# Fitting a minibinder to a DUF4102 domain

The target, a DUF4102 domain-containing protein from Enterobacteriaceae, posed a mixed chemical problem. Its site combined nonpolar side chains, an exposed stretch of backbone and a rim rich in lysine and arginine. A partner had to cover the greasy surface while satisfying any polar groups it took away from water.

Target sequence: MEQPKTITQDRQVVSLKPTDGKDRIVVKVQSKASPGLSVESRNGSQTKSWLYRPYLNGKQIKVTLGAYPAMSLAQVREAHAKAGR

Starting minibinder, 93 residues: MSEESTAEPVIRYILDRADAALELLERNQPGGAAEAVELFVQLFELASSSSNPALRKLKDAILKILEENDDEEITVEDFLKRVLRVAREEEEE

The two are predicted to dock like this:
């Protein structure tokens, strides 16, 4: 089963799973407010992680914003968009 | 007025919001995670901006915290805790 290149819908997050024997997969989330939002899915976990990996002074910063489904796709997009105002 | 006097209320407001968000998270109350993410993004945007010299000390603290976790992933909760710790130390001066 192919995995999406970019997350645009909640159902894609629900079904996201690693492929090709890998332990994890990270897929970008479509966000106009801030590039760098992604979601991680790991084998053996029912929850998924919202990741934010921007660059600061040429160095990539790695931050876990929260977990899905406790924090929905709509919520993470909204929180991210509000900060960019 | 000095830059520090103009910026102090903004810094206090951000720190008070961070305290409130962390308390919600510690007590498993709704809204804490979303507020923490919003605060993180606001603080990150602040640290990456060169246009607000009034918040220089906060910017330096944020940069130091983010650099200390190079190649390691930090949670928003841990980030806010560290920002508050640094800010409280500066207030005691």
């Amino acid at each position: 089963m192919e995995q999406p290149k970019t997350i645009t819908q909640d159902r894609q997050v629900v079904s996201l799973k690693p492929t090709d024997g890998k332990d994890r997969i990270v897929v970008k989330v479509q966000s106009k407010a801030s590039p760098g939002l992604s979601v991680e899915s790991r084998n053996g976990s029912q929850t998924k992680s919202w990741l934010y990996r921007p660059y600061l002074n040429g160095k990539q910063i790695k931050v876990t914003l929260g977990a899905y489904p406790a924090m929905s796709l709509a919520q993470v997009r909204e929180a991210h968009a509000k900060a960019g105002r | 007025m000095s830059e520090e006097s103009t910026a102090e209320p903004v810094i206090r407001y951000i720190l008070d919001r961070a305290d409130a968000a962390l308390e919600l998270l510690e007590r498993n109350q709704p809204g804490g995670a979303a507020e923490a993410v919003e605060l993180f993004v606001q603080l990150f945007e602040l640290a990456s901006s060169s246009s607000n010299p009034a918040l220089r000390k906060l910017k330096d603290a944020i940069l130091k915290i983010l650099e200390e976790n190079d190649d390691e992933e930090i949670t928003v909760e841990d980030f806010l805790k560290r920002v508050l710790r640094v800010a409280r130390e500066e207030e005691e001066e």

All structures and outcomes here were computed predictions, not measurements. Each mutant was made from, and compared with, the baseline, meaning the best design up to that point. Target residues are labelled as such; all others belong to the binder.

## 1. E38S+F44I

At first pass, E38S+F44I seemed to hurt predicted binding, and it was dropped. In the binder's second helix, E38 had rested against target K82, while F44 covered target loop residues P54 and L56. The mutant could not be placed reliably, so reduced coverage by the smaller side chains was only a possible cause.

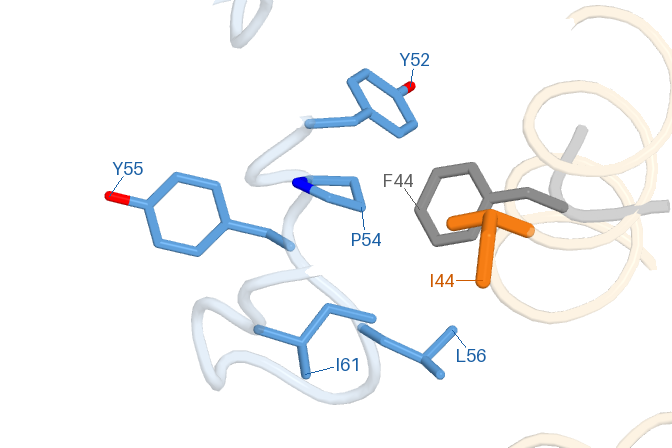
F44I is shown with the old side chain in gray, the new one in orange, and target Y52, P54 and L56 in blue. These views use one predicted model apiece and draw its polar contacts as dashes; some don't hold up in repeat predictions, and the text doesn't count them.

## 2. F40H+F44N

The model suggested that F40H+F44N left affinity far lower than before. These phenylalanines, a helical turn apart, had formed a nonpolar face, with F40 against target Y52 and V63. No dependable pose emerged. Polar replacements plausibly made that face costlier to bury, and the baseline stood.

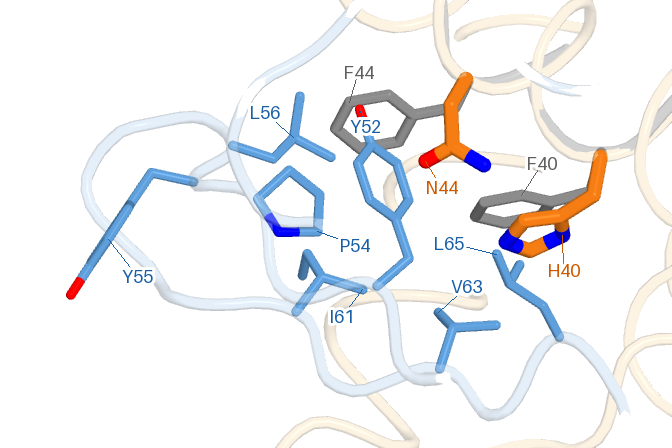
F40H+F44N is laid onto the earlier pose beside target Y52, P54, L56 and V63.

## 3. E38F+S48T+E67P+E72D

When E38F+S48T+E67P+E72D was introduced into the baseline, predicted binding was essentially unchanged. F38 reached target A83 as well as K82, and P67 in helix 3 met target I61, while T48 and D72 stayed peripheral. D70 gained a backbone hydrogen bond with target Q60, and E73 a salt bridge with target K62, but F44 left target L56. Gains and losses may have cancelled, and the swaps were not kept.

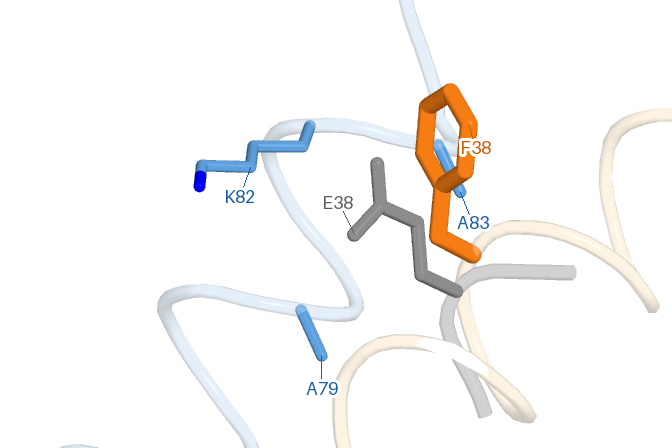
E38F is shown with target A79, K82 and A83.

## 4. V37L+F40I+S48F+D70Y

A quick look at V37L+F40I+S48F+D70Y pointed to a large loss of predicted binding, so it was discarded. V37 had nestled among target L65, M71 and A79, S48 had grazed target L56, and loop residue D70 had leaned on target K59. Added bulk or removal of the F40 ring could have spoiled the fit, but the pose was too uncertain to tell.

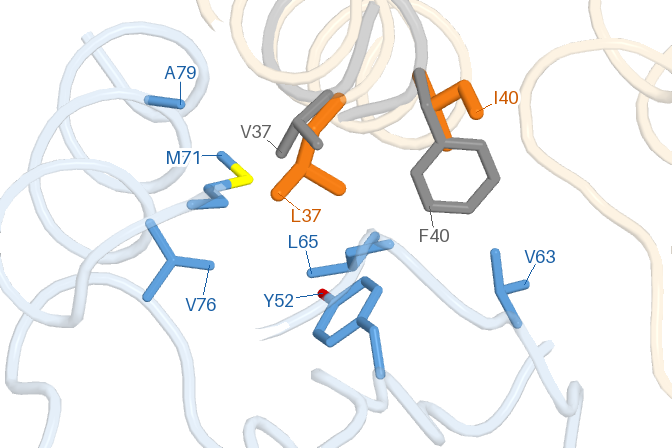
V37L+F40I is overlaid on the earlier pose with target Y52, V63, L65, M71 and A79.

## 5. F40V+F44D+L66I+E73M

According to the model, F40V+F44D+L66I+E73M left affinity lower than before. Besides removing both rings, it reshaped L66, which had touched target L56 and I61. It also took away the E73 carboxylate, which had formed a salt bridge with target R53 and a hydrogen bond to target T64. Without a trustworthy pose, these changes could not be disentangled, and none was retained.

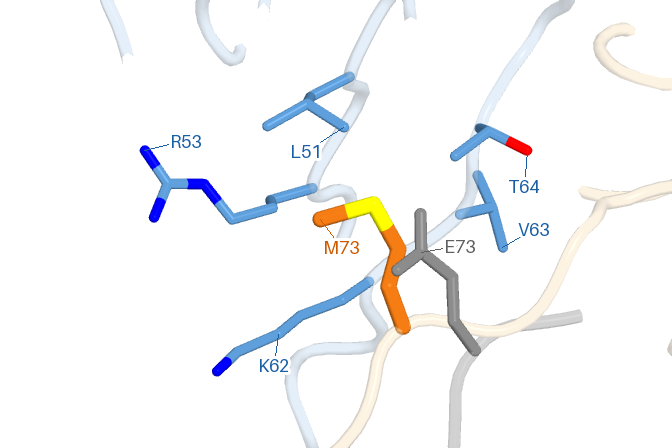
E73M appears beside target L51, R53, K62 and T64.

## 6. A34P+V37A+S48L+L66N

With A34P+V37A+S48L+L66N in the baseline, predicted binding improved. P34, near the start of helix 2 where proline is more easily accommodated, settled against target M71. The smaller A37 kept only target L65, L48 skimmed target Y55 and L56, and N66 held target I61 while releasing target L56.

Elsewhere, E38 gained contact with target A79, V41 with target Y52, and binder K59 with target L56. Trimming position 37 may have let the helix seat differently, although no swap was tested alone. This mutant became the baseline.

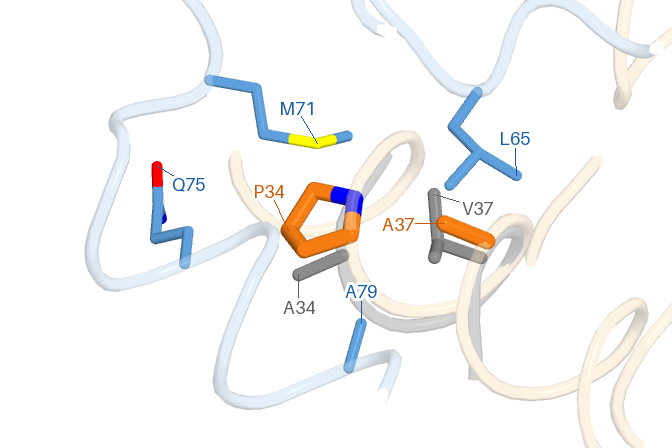
A34P+V37A is shown with target L65, M71, Q75 and A79.

## 7. E38W+V41Y+F44G+L63N

On a quick pass, E38W+V41Y+F44G+L63N seemed to hurt modelled binding badly, and it was set aside. V41 had sat among target Y52, H80 and A83, and L63 against target L56 and K59. No reliable arrangement was found. Large rings may have crowded helix 2, while glycine, a poor helix former, may have loosened it.

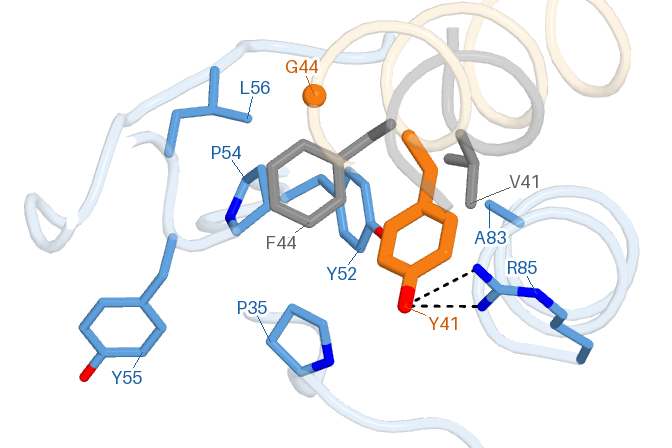
V41Y+F44G appears with target Y52, P54, L56, A83 and R85.

## 8. V41L+L48F+K59M+V76L

The model suggested that V41L+L48F+K59M+V76L lowered affinity. L41 added target A79, F48 and M59 lay against target L56, and F40 reached target L65. L76, in helix 4, preserved valine's contacts. However, I62 lost target L56, and E73 lost its hydrogen bond to target T64. The extra bulk perhaps nudged neighbours out of position, so the baseline was kept.

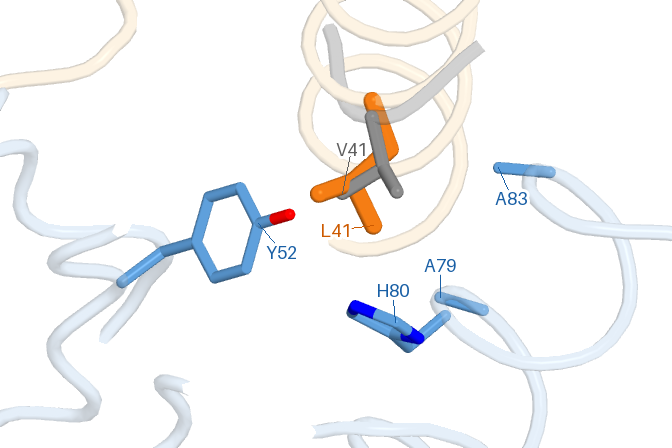
V41L is shown among target Y52, A79, H80 and A83.

## 9. F44R+E67T

When F44R+E67T was introduced, predicted binding was greatly weakened, and the pair was dropped. E67 had made no consistent contact, whereas F44 had covered target Y52, P54 and L56. A long, charged arginine seemed an awkward match for that patch, though there was no firm pose to confirm this.

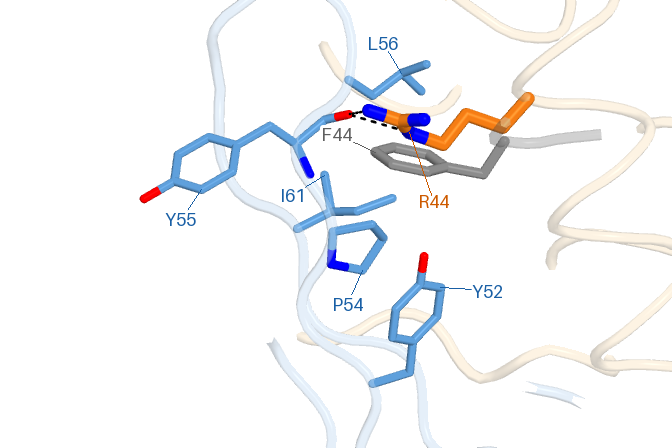
F44R appears beside target Y52, P54, L56 and I61.

## 10. I74E+V76Y

At first pass, I74E+V76Y seemed to hurt predicted binding. The backbone of loop residue I74 had hydrogen-bonded with that of target K62 and T64, and the V76 backbone with target T64. These bonds vanished, along with both residues' packing against target V63. New contacts, including an N66 hydrogen bond to the target K62 backbone, apparently did not compensate. The original side chains probably helped align the backbone, and they stayed.

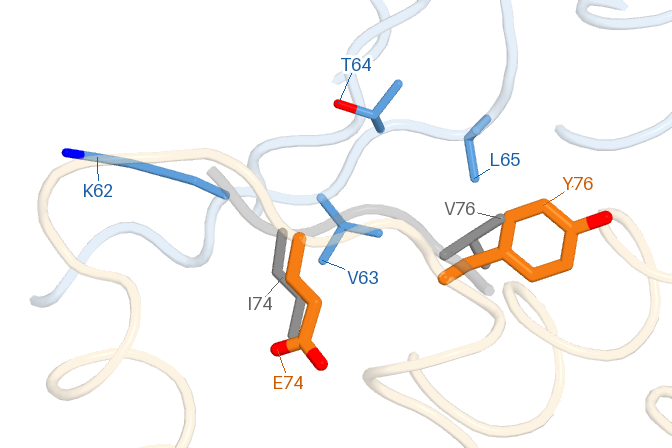
I74E+V76Y is shown along target K62, V63, T64 and L65.

## 11. E38R+L48I+L63S+V76A

The model indicated that E38R+L48I+L63S+V76A left affinity about where it was. R38 kept target A79 but lost target K82, I48 and S63 made only glancing contact, and E73 approached the like-charged target E40. A76 gave up target V63 yet retained target L65 and its backbone bond with target T64, suggesting that this bond mattered more than bulk. The baseline did not change.

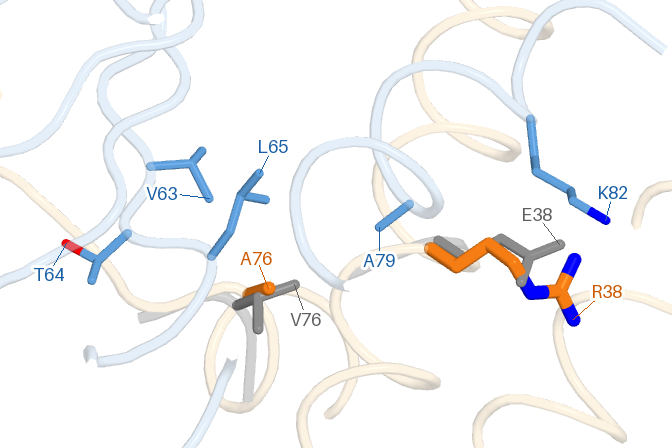
E38R+V76A appears with target V63, T64, L65, A79 and K82.

## 12. Q42Y+E45A

Introducing Q42Y+E45A left predicted binding essentially unchanged. Y42 only brushed target A83, where glutamine had sat more closely, and E45 had been marginal even before it was shortened. F79 also lost target V63. Both swapped positions seemed peripheral in this pose, and neither change was adopted.

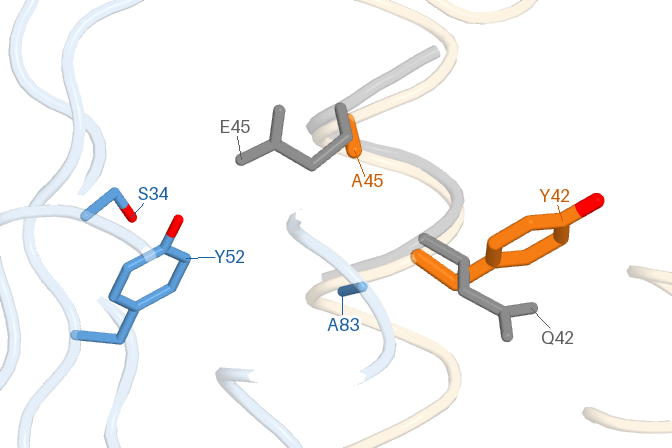
Q42Y+E45A is shown near target S34, Y52 and A83.

## 13. A33V+E38S+E67R+F79W

On a quick look, A33V+E38S+E67R+F79W seemed neutral for predicted binding and was not carried forward. W79 kept target I61 and V63 and added a hydrogen bond to the target K62 backbone. Meanwhile, S38 lost target K82, P34 lost target M71, and V33 and R67 engaged little or not at all. Tolerance of E38S here hinted that F44I had been the costlier swap in mutant 1, albeit on another baseline.

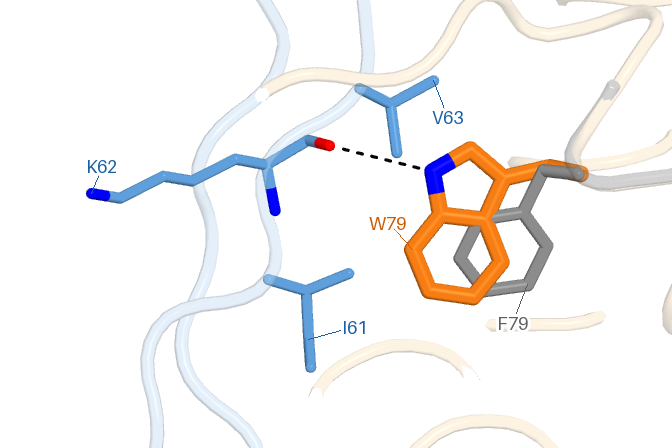
F79W appears beside target I61, K62 and V63.

## 14. Q42E+F44V+N66I+E73V

The model suggested that Q42E+F44V+N66I+E73V left affinity far lower, and it was discarded. Q42 had contacted target A83, N66 target I61, and E73 target L51, R53, K62 and T64. No convincing pose remained. Valine at 44 and isoleucine at 66 branch close to the backbone and may have suited their helices poorly, but the cause was unresolved.

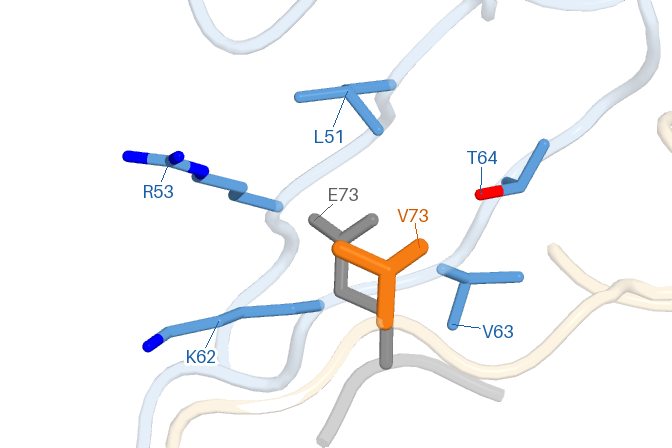
E73V is shown with target L51, R53, K62 and T64.

## 15. F44S+E73K

When F44S+E73K was introduced into the baseline, predicted binding improved greatly. The local contacts did not explain this: S44 merely grazed target L56, while K73 gave up the salt bridge with target R53 and lay near the like-charged target R42.

The binder as a whole, however, had shifted. P34 moved from target M71 to target E78, A79 and K82, while A37 left target L65 and E38 left target A79. F40 now covered target P54 and L56, formerly under F44, and E72 paired with target R53. Neighbours had apparently taken over the vacated roles in a better overall fit. Neither swap could be credited alone, and both entered the baseline.

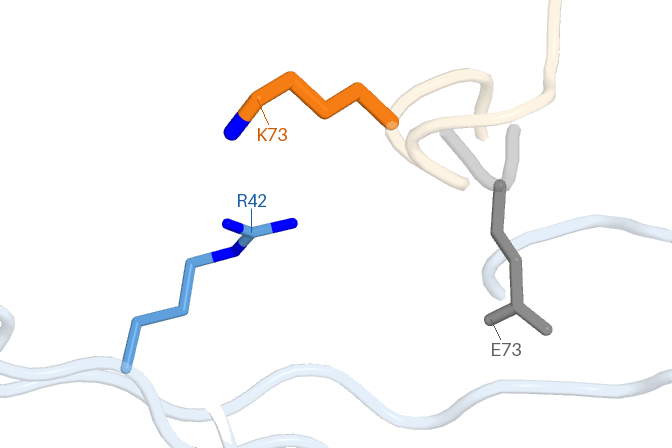
E73K is shown near target R42, with the old binder laid onto the new pose.

## 16. E35D+E38T+L48P+K73R

At first pass, E35D+E38T+L48P+K73R seemed to hurt predicted binding severely, and it was dropped. E38 had formed a salt bridge with target K82, which E35 only skirted. L48 had touched target I61 and hydrogen-bonded through its backbone to target N57. K73R preserved the charge. The mutant's placement was uncertain, but a lost salt bridge and a proline-distorted helix were plausible causes.

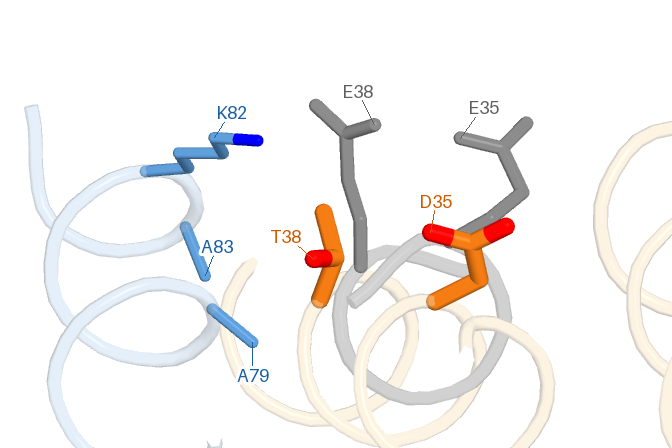
E35D+E38T appears beside target A79, K82 and A83.

## What this target wants from a binder

The best design carried A34P+V37A+F44S+S48L+L66N+E73K, from mutants 6 and 15. It was predicted to bind far better than the start, with a confidently modelled interface.

Final sequence: MSEESTAEPVIRYILDRADAALELLERNQPGGAPEAAELFVQLSELALSSSNPALRKLKDAILKINEENDDEKITVEDFLKRVLRVAREEEEE

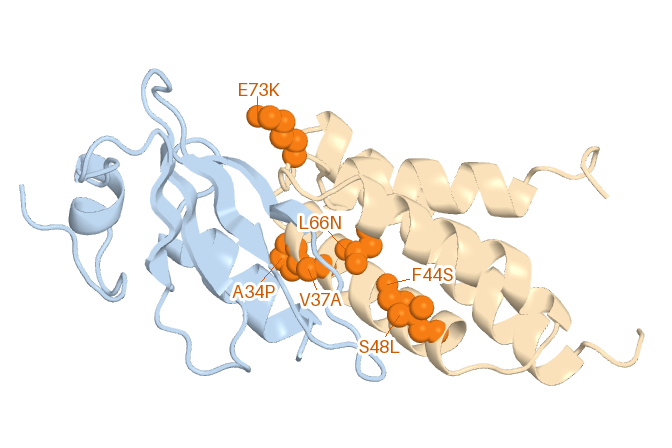
The final complex shows the target in pale blue, the binder in pale orange, and side chains that differ from the start as orange spheres.

The predictions favored a nonpolar centre on helix 2, with aromatic F40 against target Y52, P54, L56, I61 and V63, flanked by compact P34, A37 and V41. They also favored backbone pairing from I74 and V76 to target T64, supported by modest nonpolar side chains, with N66 and N69 bonding to nearby target backbone. Acidic residues met the basic rim: E38 paired with target K82, E45 with target R85, D70 with target K62, and E72 with target R24 and R53.

Replacing F40, enlarging positions 37, 41 or 76, charging position 74 and putting proline at 48 all accompanied weaker predicted binding, although always alongside other swaps. Positions 44 and 73 depended on context. Serine and lysine were favored there together, in a shifted pose, whereas every other replacement came in a mutant that fared worse.